A phenylalanine on a helix near the C-terminus of the transcriptional repressor NrdR sits among aliphatic side chains, with lysines and arginines around the edges and a largely polar loop alongside. This surface was the target for a 71-residue helical minibinder.

The target sequence: MKCPFCGESETKVIDSRESDEQTRRRRECEKCSKRFTTYEKVENVNIIVLKKDGKKETFDIEKIRKGIEKAAEKRLEKEKIDSIVEVIEQKLRSMETNEIDSKKIGEEVMNQLKKVDKVSYIRFASVYREFTDVDEFKLEVEKLLKKNKGEGK

The starting binder: QRFIFLKYILSLNPKDDKDKDEKEILLLLWEFIWTGSKTTERKLRKKLKTSKVSSKFKKLIKEFIYIIVKQ

Backbone model:
Amino acid sequence: MKCPFCGESETKVIDSRESDEQTRRRRECEKCSKRFTTYEKVENVNIIVLKKDGKKETFDIEKIRKGIEKAAEKRLEKEKIDSIVEVIEQKLRSMETNEIDSKKIGEEVMNQLKKVDKVSYIRFASVYREFTDVDEFKLEVEKLLKKNKGEGK
Amino acid sequence: QRFIFLKYILSLNPKDDKDKDEKEILLLLWEFIWTGSKTTERKLRKKLKTSKVSSKFKKLIKEFIYIIVKQ
């Protein structure tokens, strides 16, 4: 394991703890003597997305990224989009289940976009929710306006 | 994909002048959301002044225009 402080490849395990989900190891660098903790866990389980029609598909973070990029066209820098995507993926993978409702994924994306750009939020909502009712669109605009007033700052 | 909601708006069959005005406002708003065009903003504001839509709807659209312009 490579030392995160000096890059030395020679590190030693000084303590290990195992759980059902992961192994936690305390390590000490052979060169700089600094200590750090590593976790060994099962490779990321494929997340399954439950679609509205009952179909299942494998989670693909790049689909979410592309949706965000379209919604944020000419509004957000690549670095900001990258950080948003990273936060979303981390949240979804930290859930206790490997099956996630597509509605919940879209809600998480919209929650993140609402915090950074209201235009990107409504663009994404209009695509992701596939509005087939004018009242759904009006409701999303109202949610955006309430959040803006409620934030006060 | 962004055209799904636009296709829905275009498919509306307005039954009275209020519904006609609402459809036109939604089309202009959709264009404004994606373009930010000042020409479209002007058309949208003009349509709101002359429209038969509810005061609640006018207020909602005016506040949303403000958010778009402010950013």

All structures here were computed, and every effect on binding was a model's prediction, not a measurement.

The phenylalanine, target F137, was initially met by binder F5 on helix 1 and by L26, L29 and I33 on helix 2. Binder I4 and Y8 lay along the target's 129–133 loop, while helix 4 ran past target I122, V141, L144 and L145. A script chose the mutations, and each trial was built on and compared with the best design so far, the incumbent.

Trial 1 combined F3D and E63Q and was favored by the calculation. Binder position 3, in the N-terminal loop, had no persistent target contact before or after, and position 63 on helix 4 rested against target L145 either way. The contacts therefore did not explain the gain. Both mutations were carried forward.

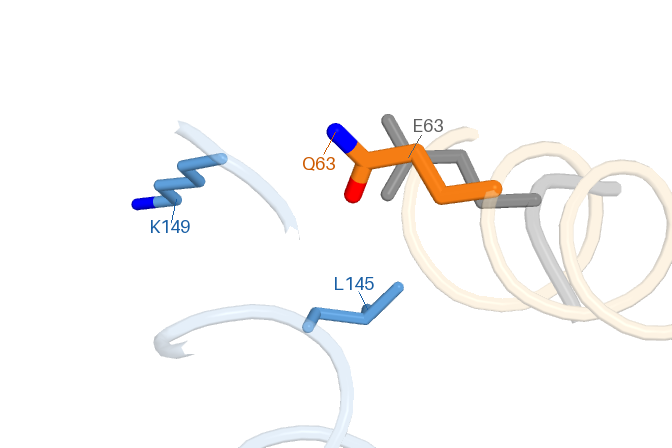
E63Q near target L145 and K149, with the old side chain in gray, the new one in orange and target residues in blue. Here and below, any dashes link polar atoms that lie close in one sampled model; some don't hold up in repeat predictions, and the text doesn't count them.

In trial 2, F5W and Y8K on helix 1 were predicted to impair binding. W5 kept the contacts with target F131 and F137 and added S126. Where Y8 had lain across target T132, D133 and V134, however, K8 reached only F131, and binder I33 lost touch with F137. A flexible lysine may have been a poor substitute for a flat ring, though the bulkier W5 could also have contributed.

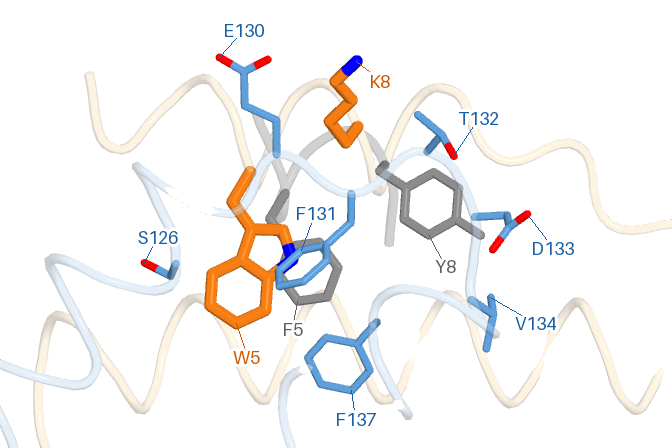
F5W and Y8K with target S126, F137 and the stretch from E130 to V134.

Trial 3 introduced I4Y, Y8N and I33Q, and the modelled interface deteriorated. Y4 found target V127, but N8 held no lasting contact. Q33 still hydrogen-bonded to target R123, yet traded I122 and F137 for V119. Putting amides in place of two larger or greasier groups plausibly cost nonpolar burial, although neither was tested alone.

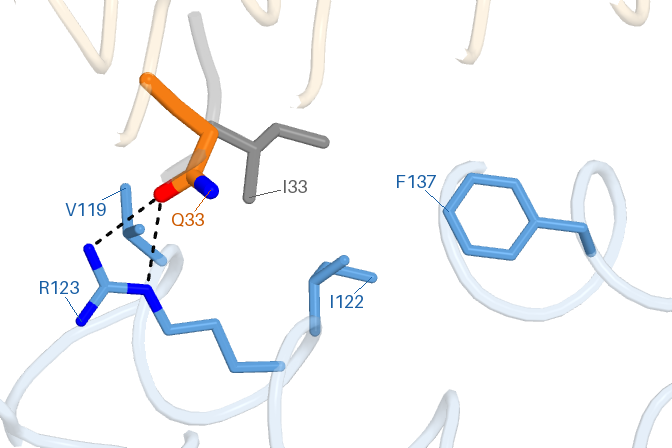
I33Q among target V119, I122, R123 and F137.

I4N, the sole mutation in trial 4, was predicted to be beneficial. The isoleucine had only grazed target F131. Asparagine hydrogen-bonded to the backbone of target V127, Y128 and R129, while its own backbone bonded to those of S126 and V127. Binder D3 now hydrogen-bonded to S126 as well.

Backbone groups at the end of a helix often lack partners, and a short amide is well suited to supplying them. That apparently outweighed the loss of binder E22's salt bridge to target K138 and L26's contacts with V134 and F137. This design became the incumbent.

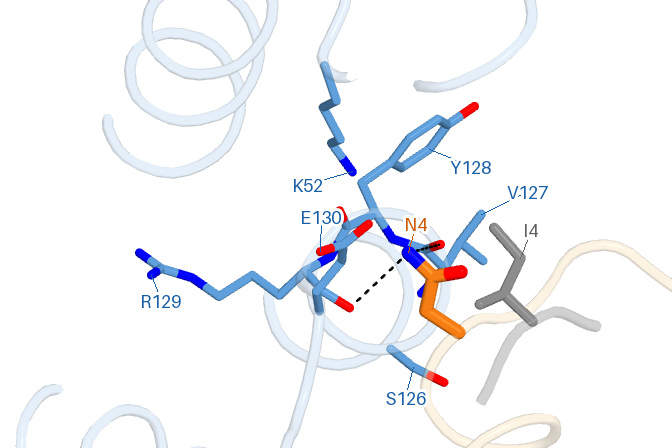
I4N beside target K52 and S126 through E130, with the old binder laid onto the new pose.

Trial 5 paired K59R with L60M on helix 4 and was predicted to be neutral. Position 59 did not engage the target with either basic side chain, and methionine touched V134 and K138 just as leucine had. The incumbent stayed.

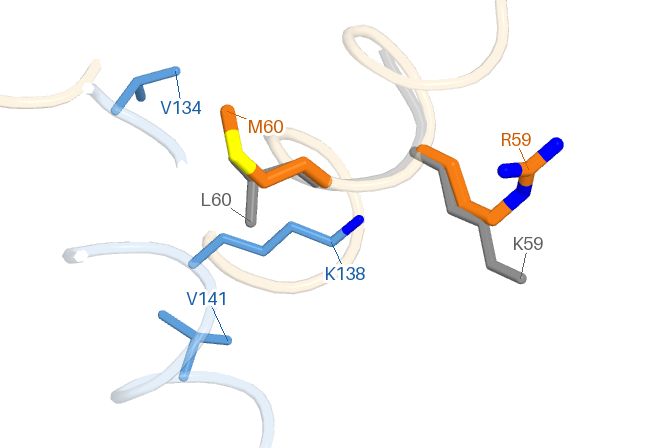
L60M and K59R with target V134, K138 and V141.

In trial 6, R2G with L60M left the modelled interface about as good as before. Loop position 2 merely brushed target V127 with or without a side chain, and M60 again reproduced the leucine's contacts. Neither mutation was kept.

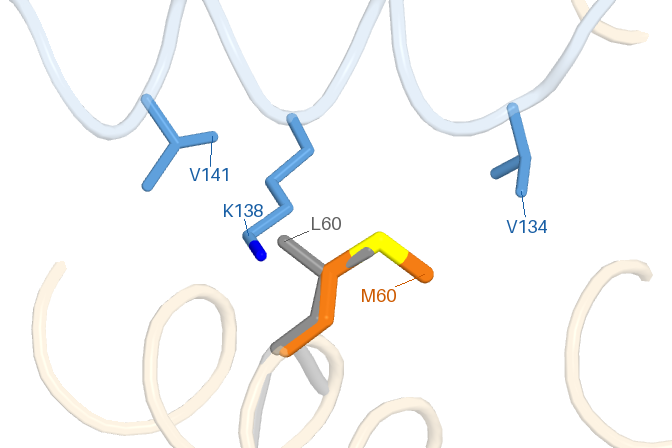
L60M facing target V134, K138 and V141.

Trial 7 made four mutations, L26F, F64D, I67A and I68R, and was strongly disfavored by the calculation. The model could no longer place the binder reliably. L26 and I68 had been marginal, but F64 had contacted target I122, F137 and V141, and I67 had reached K118, I122, L144 and L145. A carboxylate facing this greasy patch and a shortened side chain at 67 were both plausible causes.

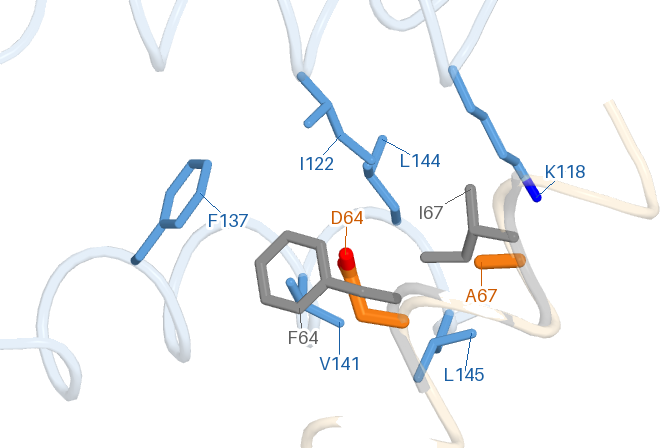
I67A and F64D near target K118, I122, F137, V141, L144 and L145, with the variant laid onto the earlier design's pose.

With Y8A and F64D, the design in trial 8 was far less likely to bind, by the model. Again no dependable binding geometry emerged. Alanine removed a ring that had covered target F131, T132 and D133, at a position that also hydrogen-bonded to the V134 backbone. Both trials containing F64D lost the pose, which suggested a cost for burying charge there without isolating it.

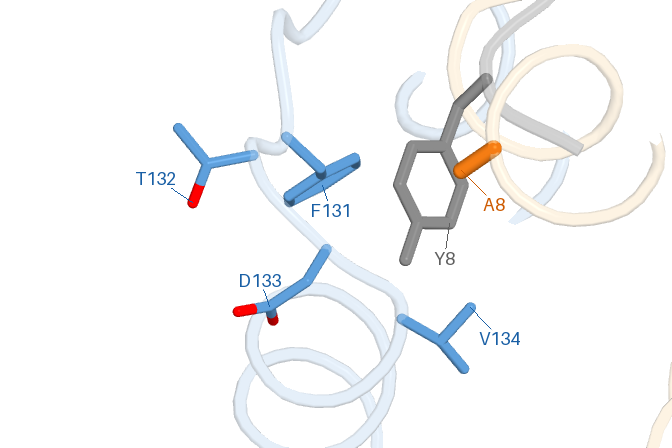
Y8A beside target F131, T132, D133 and V134.

Trial 9 tested D3E alone, which was predicted to be deleterious. Glutamate kept the hydrogen bond to target S126 and the contact with V127, but no longer nestled against S126, and binder N4 lost its backbone-to-backbone bond with V127. With the charge unchanged, the extra methylene probably disturbed a close fit.

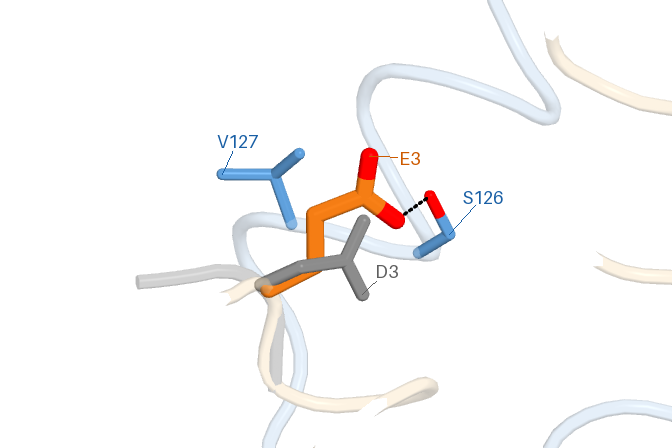
D3E next to target S126 and V127.

The calculation disfavored trial 10's combination of Y8H, L60Y and Q63N. Histidine retained only target D133 from the tyrosine's broad footprint, and binder F5 came away from F131. Y60 kept target K138 but lost V134, while N63 still touched L145. The smaller ring at 8 may have covered too little of the loop, though the three effects could not be separated.

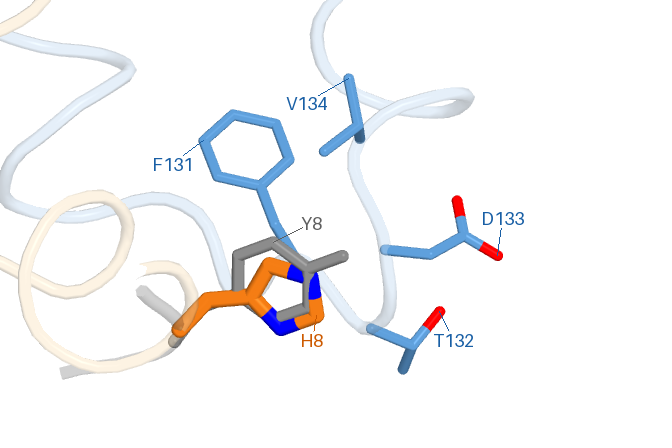
Y8H with target F131, T132, D133 and V134.

Trial 11 brought Y8S, F57W and I67L, which together were predicted to impair binding. The binder shifted on the target. S8 touched only T132, hydrogen-bonding to its backbone, and L67 kept K118 but lost I122, L144 and L145. W57 reached target K138 and binder E22 regained its salt bridge there, but D3 let go of S126 and V127. The new contacts apparently did not repay those lost.

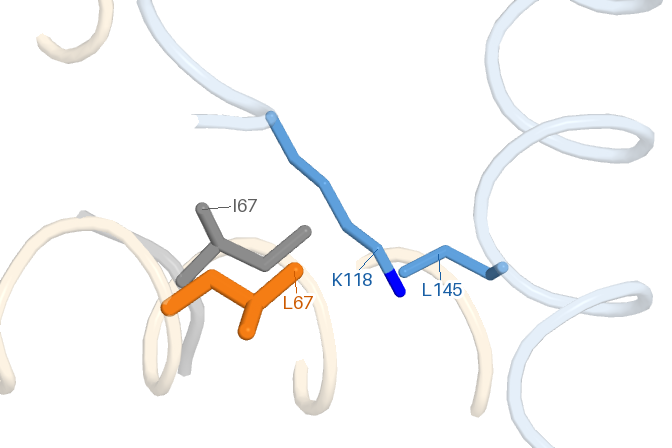
I67L with target K118 and L145, the old binder laid onto the new pose.

In trial 12, W34R on helix 2 made the modelled interface deteriorate sharply. The tryptophan had lain against target K70, A71, R123 and V127. Arginine preserved just the backbone hydrogen bond to R123 and put a positive charge near K70, while binder D3 lost its hold on S126. An indole can stack on the long stems of basic side chains, so the swap likely exchanged good packing for repulsion.

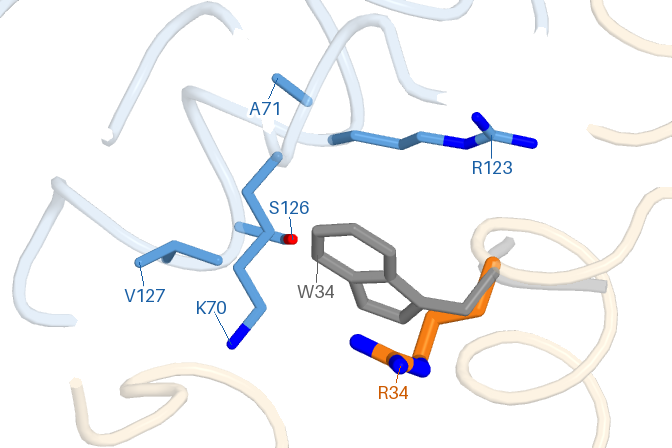
W34R among target K70, A71, R123, S126 and V127.

N4K, in trial 13, was predicted to be highly deleterious. Lysine formed a salt bridge with target E130, but the asparagine's hydrogen bonds to the backbone from S126 to R129 disappeared, along with D3's contacts. Binder E22 and L26 recovered the partners they had with isoleucine at position 4. An exposed ion pair seemed a poor replacement for closely fitted backbone bonds.

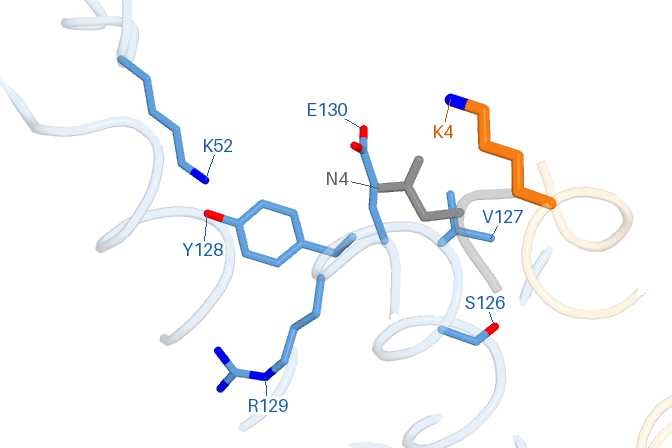
N4K near target K52 and S126 through E130.

Trial 14 combined W30H, T40V and F64A and was predicted to improve binding. Position 30 still only skimmed target S126, and position 40 on helix 3 stayed out of contact. A64 gave up target I122 and hardly reached F137 or V141, but binder L29 and L60 both gained contact with F137. N4 lost its backbone-to-backbone bond with V127.

Removing the ring may have let neighboring side chains close around F137, though the gain belonged to the trio. The large aromatic was evidently dispensable in this setting, which pointed to charge more than size as the possible trouble with F64D. All three mutations entered the incumbent.

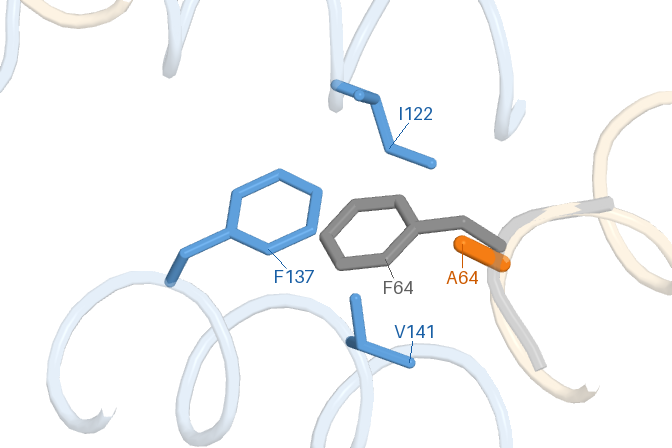
F64A facing target I122, F137 and V141.

With Q1S, G36E, L60M and I61T, trial 15 was more likely to bind, by the model. E36, in the loop after helix 2, formed salt bridges with target R75 and R123 where glycine had made no contact. M60 exchanged target V141 for V134, binder A64 settled against V141, and N4 recovered its backbone bond with V127. S1 and T61 had no stable target partners.

The salt bridges were the most appealing explanation, especially as L60M had appeared in two neutral trials, but G36E was never tested alone. All four mutations were retained.

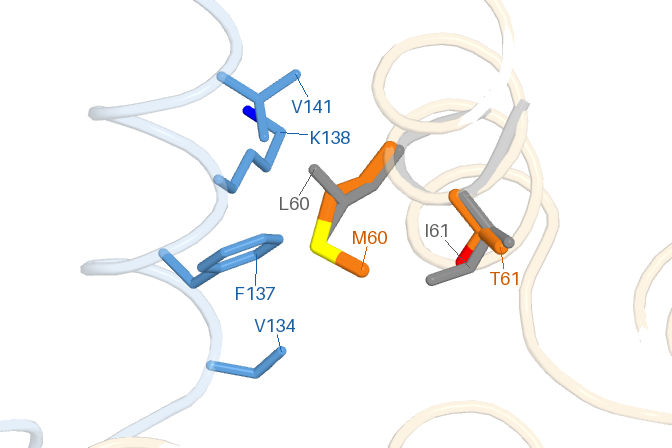
L60M and I61T with target V134, F137, K138 and V141.

Trial 16 introduced F5W, H30Y and K56L, and the calculation disfavored it heavily. No trustworthy pose remained. F5 had fitted against target S126, F131 and F137 and formed a backbone bond with S126, H30 had been peripheral, and K56 had touched K138. Tryptophan may have crowded position 5, consistent with trial 2, but other mutations accompanied it both times.

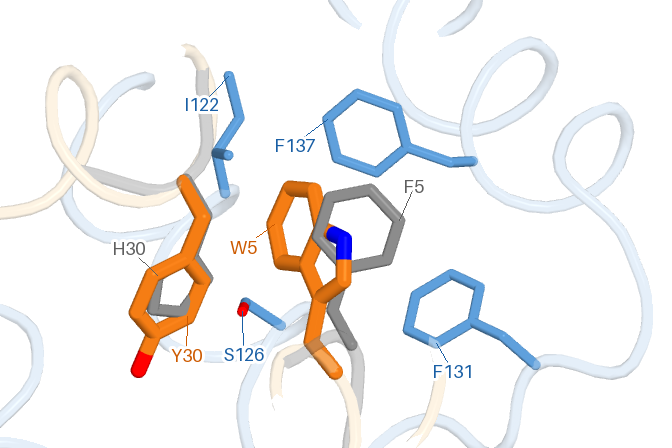
F5W and H30Y near target I122, S126, F131 and F137, with the variant laid onto the earlier design's pose.

The best design was thus the one from trial 15, carrying Q1S, F3D, I4N, W30H, G36E, T40V, L60M, I61T, E63Q and F64A. It was predicted to bind far better than the start, with a confidently modelled interface.

Its sequence: SRDNFLKYILSLNPKDDKDKDEKEILLLLHEFIWTESKTVERKLRKKLKTSKVSSKFKKMTKQAIYIIVKQ

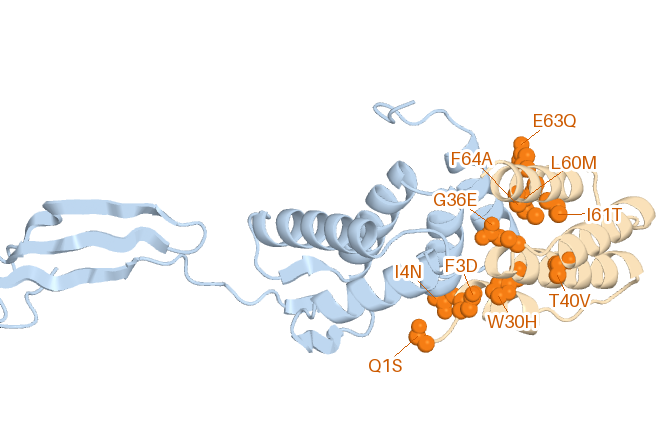
The final complex, with the target in pale blue, the binder in pale orange and side chains that differ from the start as orange spheres.

The predictions favored a binder that combined short polar side chains at target S126–R129 with nonpolar cover around F137. The clearest evidence, from single mutations, was for asparagine at binder position 4 to bond with the target backbone, aspartate over glutamate at 3, and tryptophan at 34 against K70, A71, R123 and V127. Lysine at 4 and arginine at 34 were the clearest things to avoid.

Evidence from combined mutations was less direct. It favored keeping binder F5 and I33 against F137, Y8 along target F131–V134 and I67 against I122, L144 and L145, with leucine or methionine at 60, a small nonpolar residue at 64 and an acid at 36 facing R75 and R123. Every design that replaced Y8, enlarged F5 to tryptophan or placed aspartate at 64 fared worse in the model.